The surface this antibody covers on RaiA, a ribosome-associated translation inhibitor from a Bacteroidota bacterium, is mostly beta strand, edged by loops and a few helical residues. It mixes hydrophobic side chains with polar and charged ones.

The target sequence: MVKLNVKNLKEIDEAPAREKLTEWAEKEQQFLERLFKNYGKELTFEIIINKSSATYTVSASLNMRSKTLLMAEEDRDVLTAAHKLFDLFRQEAKKQKELERKDYLYKRKR

The starting antibody Fv: VH: QVQLRESGPGLVKPSQTLSLTCTVSGDSITSSNIVWNWIRQRPGRGLEWIGYIYSNGRALYNPSLRSRIAISLETAKNQLSLRLSSVSAADTAIYYCARTNEYNIGGSVHVALAFWGQGTLVTVSS VL: DIQMTQSPSSLSASVGDRVTITCRASHNIEHSLNWYQQKPGKAPKLLIYAASYLQSGVPSRFSGSGSRTDFTLTISSLQPEDFAAYYCQQSYAALLTFGQGTRLEIK

This is the structural model for those sequences.
Amino acid sequence: MVKLNVKNLKEIDEAPAREKLTEWAEKEQQFLERLFKNYGKELTFEIIINKSSATYTVSASLNMRSKTLLMAEEDRDVLTAAHKLFDLFRQEAKKQKELERKDYLYKRKR
Amino acid sequence: QVQLRESGPGLVKPSQTLSLTCTVSGDSITSSNIVWNWIRQRPGRGLEWIGYIYSNGRALYNPSLRSRIAISLETAKNQLSLRLSSVSAADTAIYYCARTNEYNIGGSVHVALAFWGQGTLVTVSS
Amino acid sequence: DIQMTQSPSSLSASVGDRVTITCRASHNIEHSLNWYQQKPGKAPKLLIYAASYLQSGVPSRFSGSGSRTDFTLTISSLQPEDFAAYYCQQSYAALLTFGQGTRLEIK
């Protein structure tokens, strides 16, 4: 099970952008639910939006068993930042899940 | 365990590029999802975060310095680097590298700078 | 940017005193606030993470409290080795920021 927390949405000036980001975050949460099916630990997928000057930063974390996955992206357009972040986060989540599986199998062989 | 050590030229002339390296021992800088930071401290001033780089090479920078900074990884030597262009006397500082630690508390992730190098002084002077 | 403002900028206190240093964030940062100690000529040292959690090896006379925008570092009984600068730092946003620092002098 993957719990979704989206924080600080009010940093986004425009309501349509807030709504779209929420929609994308829910789609990412569904992807993570499928990826971590039968993982045996409840995970929290947390997204934080901040605005600095005219630039948005969007960060995401996932509390995996071996380590916490943490990434951030930035852009003047919050949806562009979120898109870049979610693309990288998917790739890294897949990689880290496979590394956890290989590490478990390596230790058993020893 | 993990140890960090900064090195650099000590003295840089105005308008030149300041180049520093941080040598990491006890761990690989390409270990997945580790964040490596540069911080500086100007004389008589507080700590100023410069930027950080993920082990995958993606960097984020302090907005006030962003146009002059490049942080990169040198994997063959297990080093990270800082380049700061067009320096002036205002860039005279002690420069630190530091590694982020992650803390999982109640499902939320918190980070802090738990490992620091000893720092290296860079003076910008004619 | 999330601005971090420390108060006071400096103070003097006697051994055995209870010392309080405050840090205010311009935005709600929940509990994502760290405290560092820096002794003269040394690198900073992590004291407190996530507002109130004591880093391993840090004496129990140090404690942190607060949430959202207002945070406090307390030294319950000041010791001579506590002469140092103290910095708060938020890690809620992807772009990190430090407070301006508090210099603690021991009388």
């Amino acid at each position: 099970m993957v719990k979704l927390n989206v924080k600080n949405l009010k940093e986004i000036d425009e309501a349509p952008a807030r709504e779209k980001l929420t929609e994308w975050a829910e789609k990412e949460q569904q992807f993570l639910e499928r990826l971590f099916k039968n993982y045996g630990k409840e995970l929290t997928f947390e997204i934080i939006i901040n605005k600095s000057s005219a630039t948005y930063t969007v960060s995401a974390s996932l509390n995996m068993r071996s380590k916490t996955l943490l990434m951030a992206e930035e852009d003047r357009d919050v949806l562009t930042a979120a898109h870049k972040l979610f693309d990288l986060f998917r790739q890294e989540a897949k990689k880290q899940k496979e590394l956890e599986r290989k590490d478990y199998l390596y230790k058993r062989k020893r | 365990q993990v140890q960090l050590r900064e090195s650099g030229p000590g003295l840089v002339k105005p308008s030149q590029t300041l180049s520093l390296t941080c040598t990491v021992s006890g761990d690989s800088i390409t270990s997945s999802n580790i964040v490596w930071n540069w911080i500086r401290q100007r004389p008589g001033r507080g700590l100023e975060w410069i930027g950080y780089i993920y082990s995958n090479g993606r960097a984020l920078y302090n907005p006030s310095l962003r146009s002059r900074i490049a942080i990169s990884l040198e994997t063959a030597k297990n080093q990270l680097s800082l380049r700061l262009s067009s320096v002036s006397a205002a860039d005279t500082a002690i420069y630190y590298c530091a590694r982020t630690n992650e803390y999982n508390i109640g499902g939320s992730v918190h980070v802090a700078l738990a490992f620091w190098g000893q720092g290296t002084l860079v003076t910008v002077s004619s | 940017d999330i601005q971090m403002t420390q108060s006071p900028s400096s103070l003097s206190a006697s051994v055995g005193d209870r010392v309080t240093i405050t840090c205010r964030a311009s935005h709600n940062i929940e509990h994502s606030l760290n405290w560092y100690q820096q002794k003269p000529g040394k690198a900073p040292k992590l004291l407190i993470y996530a507002a109130s959690y004591l880093q391993s090896g840090v004496p129990s006379r140090f404690s942190g409290s607060g949430s959202r925008t207002d945070f406090t570092l307390t030294i319950s009984s000041l010791q001579p080795e506590d002469f140092a600068a103290y910095y708060c730092q938020q890690s809620y946003a992807a772009l990190l920021t430090f407070g301006q620092g508090t210099r603690l002098e021991i009388k």

Every structure and verdict here comes from computation, with no affinity measured. Numbering runs sequentially along each chain. Antibody residues are marked heavy or light, and the rest belong to the target. Each variant is built on the current lead, the best design so far, and compared with it.

## Heavy 32 and 35, light 92

Assume heavy p.Ser32Thr + heavy p.Val35Leu + light p.Tyr92Phe are introduced. Heavy Ser32 hydrogen-bonds to the target's Lys67 and Gln96, heavy Val35 has no steady contact, and light Tyr92 rests on Ile48. Is binding predicted to drop?

No, it is predicted to rise, and this variant becomes the current lead. Light Phe92 touches both Lys7 and Ile48, heavy Leu35 grazes Leu70, and heavy Thr32 only brushes Lys67, Glu92 and Gln96. Extra nonpolar contact may help, but no single change can take the credit.

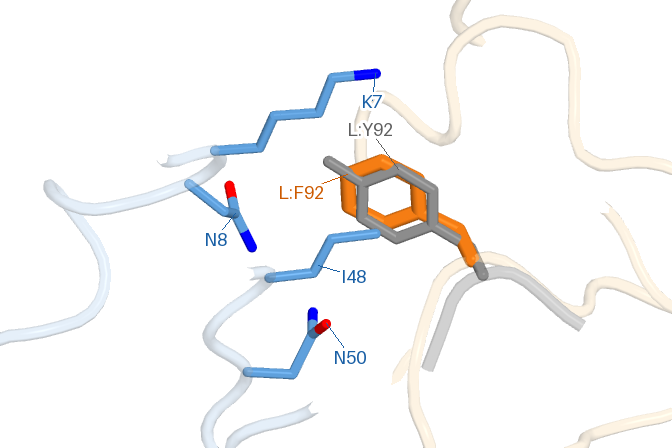
Light p.Tyr92Phe near Lys7, Asn8, Ile48 and Asn50, with the old side chain gray, the new one orange and target residues blue. Dashes in these pictures mark polar contacts in a single prediction; the discussion ignores those that don't recur across predictions.

## Heavy 33 and 60, light 94

In the current lead, heavy Asn33 lies against Lys67, heavy Leu60 against Glu74 and light Ala94 against Thr57. Does binding go down after heavy p.Asn33Trp + heavy p.Leu60Ile + light p.Ala94Val?

Yes, the prediction falls sharply. Heavy Trp33 adds Gln96 and light Val94 adds Asn50, while heavy Ile60 hardly reaches the target. Despite some gains elsewhere, heavy Tyr54 loses its hydrogen bond to Ala72, light Phe92 leaves Ile48 and light Ala93 leaves Asn50. The added bulk may be shifting the fit.

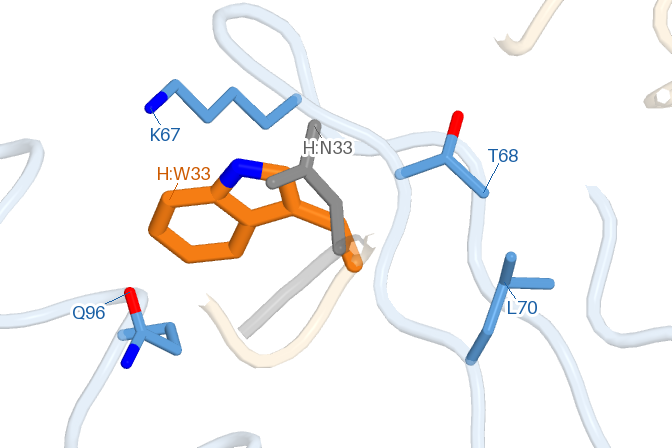
Heavy p.Asn33Trp with the target's Lys67, Thr68, Leu70 and Gln96.

## Heavy 35

Heavy Leu35 just grazes Leu70. How does heavy p.Leu35Glu compare with the current lead?

It is predicted to underperform badly. The antibody adopts a different pose, with heavy Glu35 forming salt bridges to the target's Arg34 and Lys37. A charge probably sits poorly beside hydrophobic Leu70.

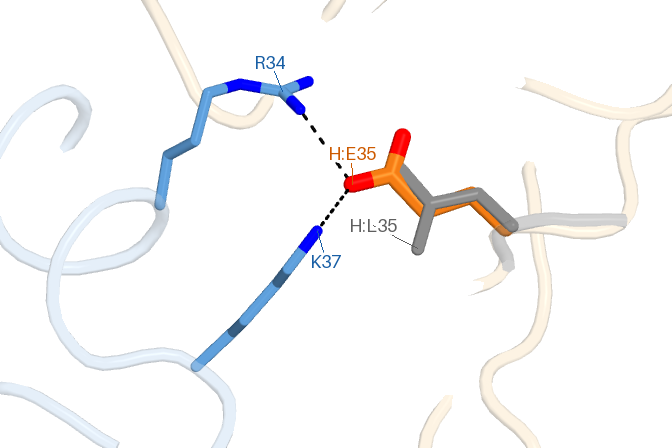
Heavy p.Leu35Glu with the target's Arg34 and Lys37, the old binder overlaid on the new pose.

## Light 92

Light Phe92 lies across Lys7 and Ile48. Would skipping light p.Phe92Met mean missing a better binder?

No, predicted binding declines steeply. Light Met92 keeps Lys7 but loses Ile48, and a new backbone hydrogen bond from heavy Gly107 to Thr44 does not compensate. A flexible chain seems a poor substitute for a flat ring here.

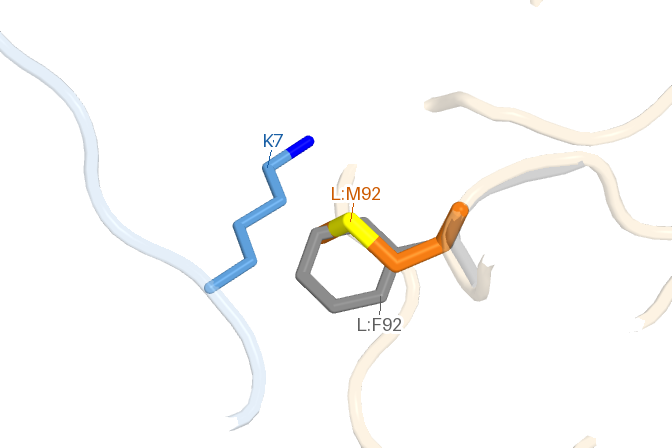
Light p.Phe92Met with the target's Lys7, the old binder overlaid on the new pose.

## Heavy 59

Heavy Ala59, in CDR-H2, has no steady contact with the target. Is heavy p.Ala59Arg cause for worry?

Yes, binding is predicted to worsen greatly. Heavy Arg59 makes no steady contact either, and neighboring heavy Arg58 is no longer near the like charge of Lys84. The contacts do not explain this loss.

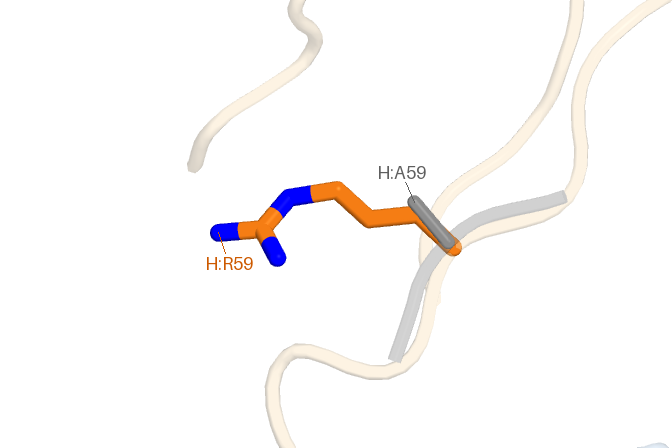
Heavy p.Ala59Arg, with no target residue close enough to draw.

## Heavy 60

Heavy Leu60 rests against Glu74. How would heavy p.Leu60Lys change the interaction?

It would weaken it greatly, by prediction, leaving no reliable pose. Lysine beside a glutamate looks attractive, but heavy Arg66 already pairs with Glu74, and leucine's shape may matter more than another charge.

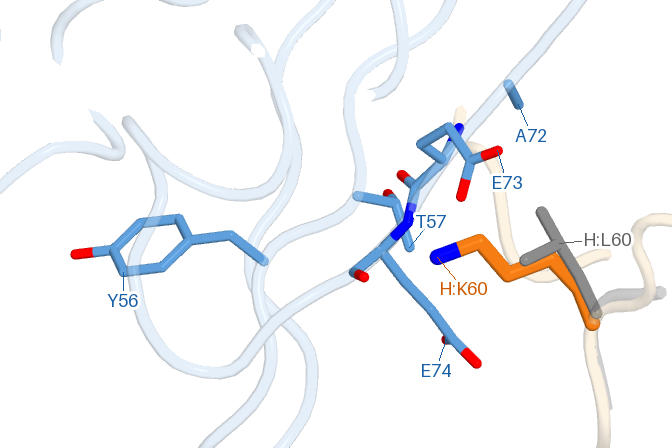
Heavy p.Leu60Lys overlaid on the earlier pose, near the target's Thr57, Ala72, Glu73 and Glu74.

## Heavy 54, light 92 and 95

Heavy Tyr54 covers Leu70 and Met71 and hydrogen-bonds to the Ala72 backbone. Light Phe92 touches Lys7 and Ile48, and light Leu95 touches Thr57. With heavy p.Tyr54Leu + light p.Phe92Met + light p.Leu95Met, is binding predicted to drop?

Yes, steeply, and the antibody cannot be placed with confidence. Two aromatic rings disappear together. Light Met92 is already costly alone, so the other changes cannot be judged.

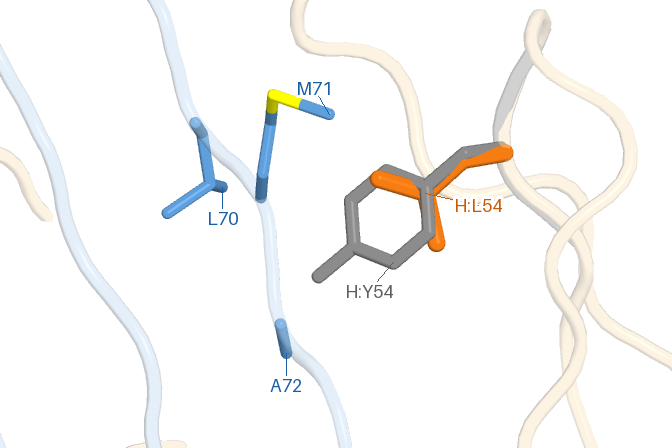
Heavy p.Tyr54Leu overlaid on the earlier pose, beside the target's Leu70, Met71 and Ala72.

## Heavy 35, 60 and 104

These positions touch Leu70 faintly, Glu74 more closely, and Lys41 and Asn63 faintly, respectively. Does binding go down after heavy p.Leu35Phe + p.Leu60Ile + p.Asn104Met?

Yes, it is predicted to fall a long way, with no dependable pose to inspect. Heavy Ile60 now appears in two poor variants, though never alone, so the cause stays open.

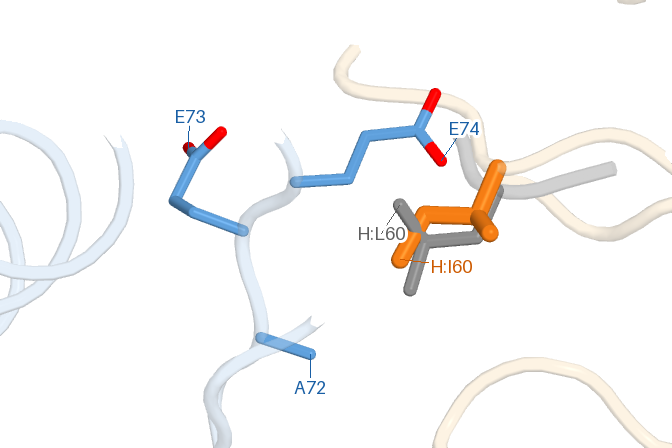
Heavy p.Leu60Ile with the target's Ala72, Glu73 and Glu74.

## Heavy 102

Heavy Glu102, in CDR-H3, only brushes Thr68. How does heavy p.Glu102His measure up?

It is predicted to outperform the current lead and takes its place. Heavy His102 settles on Leu70, and heavy Asn104 now rests on Asn63. A largely neutral ring probably suits this hydrophobic spot better than a carboxylate.

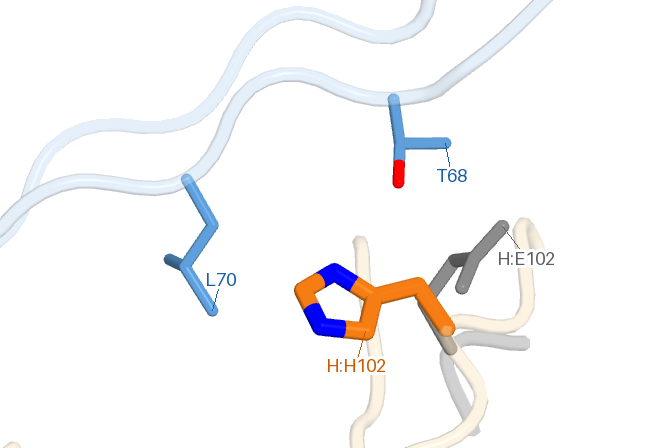
Heavy p.Glu102His with the target's Thr68 and Leu70.

## Heavy 54

Heavy Tyr54 still covers Leu70 and Met71 and hydrogen-bonds to the Ala72 backbone. Would skipping heavy p.Tyr54Phe mean missing a better binder?

Yes, it is predicted to bind better and becomes the current lead. Heavy Phe54 gives up the hydrogen bond but lies against all three residues, while heavy Asn33 gains contact with Thr68. The hydroxyl may not repay the cost of shedding its water.

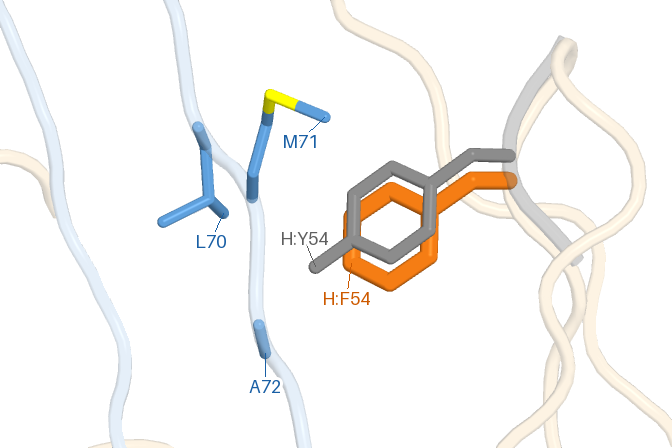
Heavy p.Tyr54Phe with the target's Leu70, Met71 and Ala72.

## Light 92 again

Light Phe92 now touches Lys7, Asn8 and Ile48. Should we worry about light p.Phe92Tyr?

No, predicted binding stays about level, and the current lead stands. Light Tyr92 keeps Asn8 and Ile48, although both it and heavy Ser108 lose contact with Lys7. Given the methionine result, the ring appears to matter more than the hydroxyl.

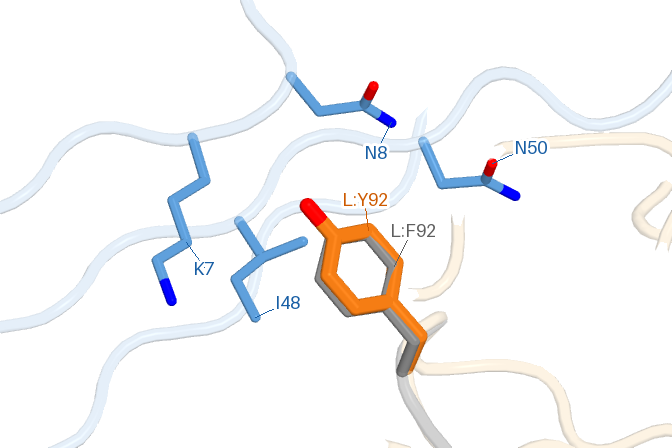
Light p.Phe92Tyr with the target's Lys7, Asn8, Ile48 and Asn50.

## Heavy 33, 54 and 109

Heavy Asn33 hydrogen-bonds to the Thr68 backbone, heavy Phe54 spans Leu70 to Ala72, and heavy Val109 sits on Ser61 and Thr68. How would heavy p.Asn33Trp + p.Phe54Tyr + p.Val109Ser change the interaction?

It is predicted to weaken greatly. Heavy Trp33 trades Thr68 for Lys67, Leu69 and Gln96, heavy Tyr54 regains its Ala72 hydrogen bond, and heavy Ser109 makes only glancing contacts. Loosening the hold on Thr68 may add to the cost of restoring tyrosine.

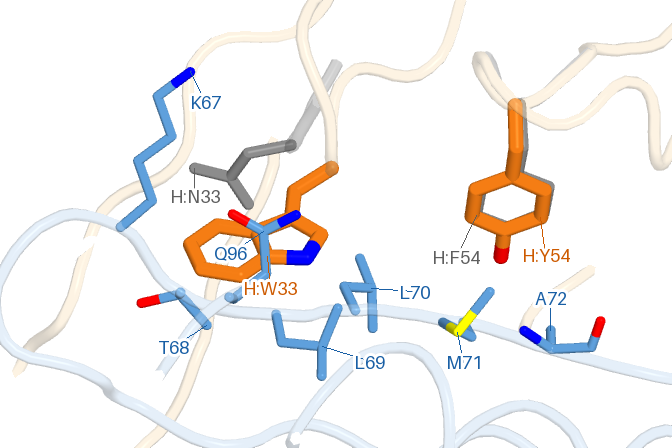
Heavy p.Asn33Trp + p.Phe54Tyr with the target's Lys67 through Ala72 and Gln96.

## Light 94

Light Ala94 sits against Thr57. Assume light p.Ala94Lys is introduced: is binding predicted to drop?

Yes, by a lot, and no trustworthy pose emerges. There may be little room here, which would also fit the poor variant carrying valine, though that one has other changes.

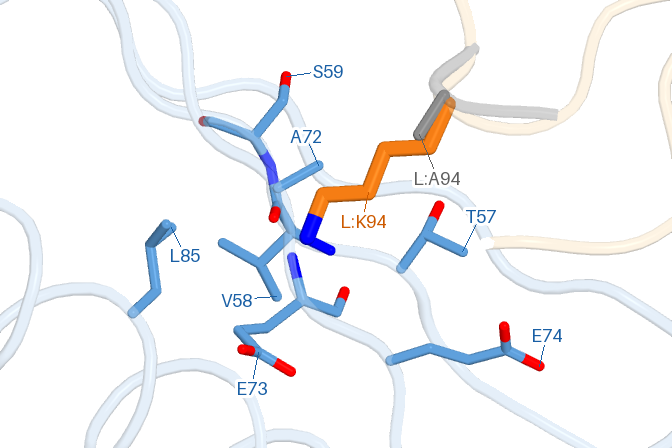
Light p.Ala94Lys overlaid on the earlier pose, near the target's Thr57, Ser59, Ala72 and Glu74.

## Heavy 52 and 58, light 95

Heavy Tyr52 skims Ala72, heavy Arg58 forms a salt bridge with Glu73 near Lys84, and light Leu95 touches Thr57. Does binding go down after heavy p.Tyr52Ser + heavy p.Arg58Tyr + light p.Leu95Tyr?

Yes, the predicted loss is large and the pose is uncertain. Removing the salt bridge is one plausible cause, but the three changes cannot be separated.

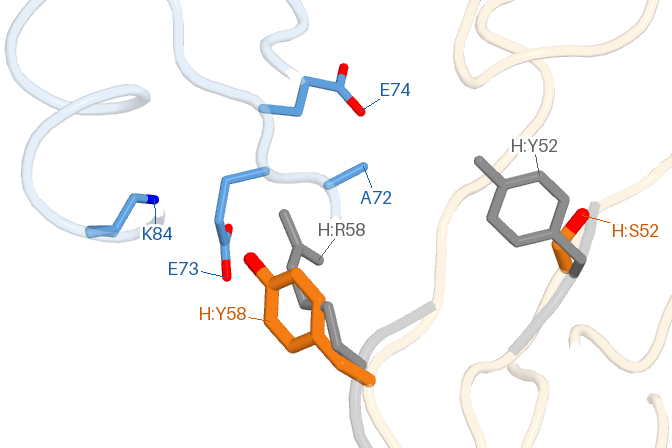
Heavy p.Tyr52Ser + p.Arg58Tyr overlaid on the earlier pose, with the target's Ala72, Glu73, Glu74 and Lys84.

## Heavy 104

Heavy Asn104 rests on Asn63. How does heavy p.Asn104His compare with the current lead?

The prediction is a near match, so the change is not carried forward. Heavy His104 keeps Asn63 and hydrogen-bonds to Thr68. Heavy Thr32 gains a hydrogen bond to Gln96, while heavy Ser108 loses one to Lys7. Either polar side chain seems to fit.

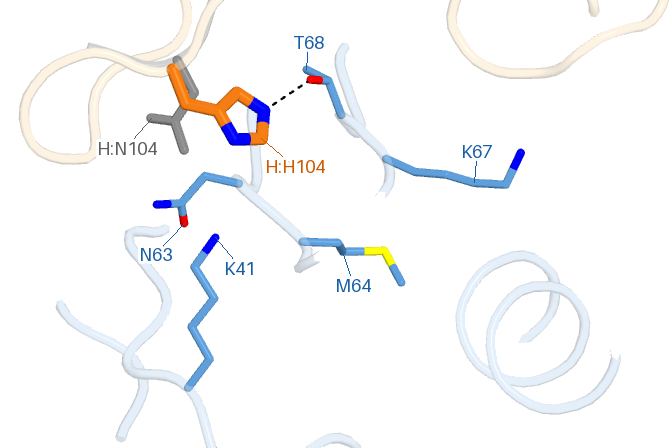
Heavy p.Asn104His with the target's Lys41, Asn63, Lys67 and Thr68.

## Heavy 32 and 60, light 30

Heavy Thr32 hydrogen-bonds to Lys67 and touches Gln96, heavy Leu60 now only skims Ala72 and Glu74, and light Glu30 forms a salt bridge with Lys7. Would skipping heavy p.Thr32Ser + heavy p.Leu60Val + light p.Glu30Gln mean missing a better binder?

No, predicted binding declines sharply, with no settled pose. Glutamine cannot keep the salt bridge, but trimming the other two side chains could also contribute.

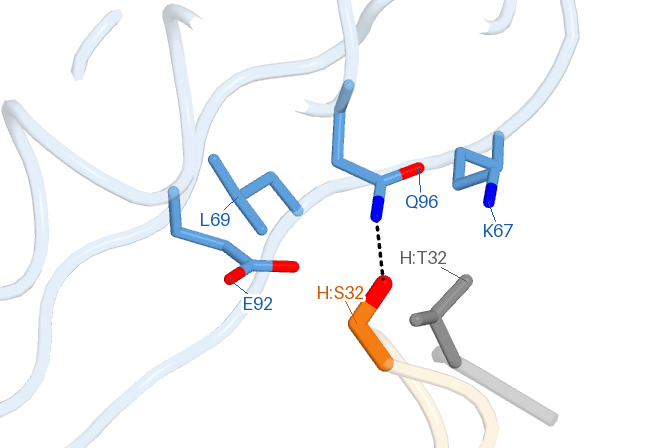
Heavy p.Thr32Ser with the target's Lys67, Leu69, Glu92 and Gln96.

## What the surface asks for

The best design carries heavy p.Ser32Thr + p.Val35Leu + p.Tyr54Phe + p.Glu102His and light p.Tyr92Phe. It has a confidently modelled interface and is predicted to bind far better than the start.

Its sequence: VH: QVQLRESGPGLVKPSQTLSLTCTVSGDSITSTNILWNWIRQRPGRGLEWIGYIFSNGRALYNPSLRSRIAISLETAKNQLSLRLSSVSAADTAIYYCARTNHYNIGGSVHVALAFWGQGTLVTVSS VL: DIQMTQSPSSLSASVGDRVTITCRASHNIEHSLNWYQQKPGKAPKLLIYAASYLQSGVPSRFSGSGSRTDFTLTISSLQPEDFAAYYCQQSFAALLTFGQGTRLEIK

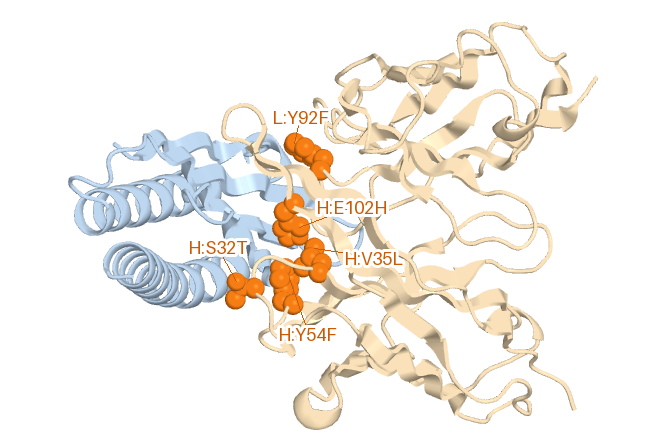
The final complex, with the target pale blue, the binder pale orange and side chains that differ from the start as orange spheres.

The predictions favor rings over the target's hydrophobic patches: heavy Phe54 and His102 around Leu70, Met71 and Ala72, and phenylalanine or tyrosine at light 92 over Ile48. Heavy 104 accepts asparagine or histidine beside Asn63.

The favored design also pairs heavy Arg58 with Glu73, heavy Arg66 with Glu74 and light Glu30 with Lys7. It holds Thr68 with heavy Asn33 and Val109, and Thr57 with light Ala94 and Leu95. Apart from light 94, none of these positions is tested alone.

The predictions argue against glutamate at heavy 35, methionine at light 92, and new positive charges at heavy 59, heavy 60 or light 94. Every variant that replaces heavy Leu60 or puts tryptophan at heavy 33 also fares badly, though mostly alongside other changes.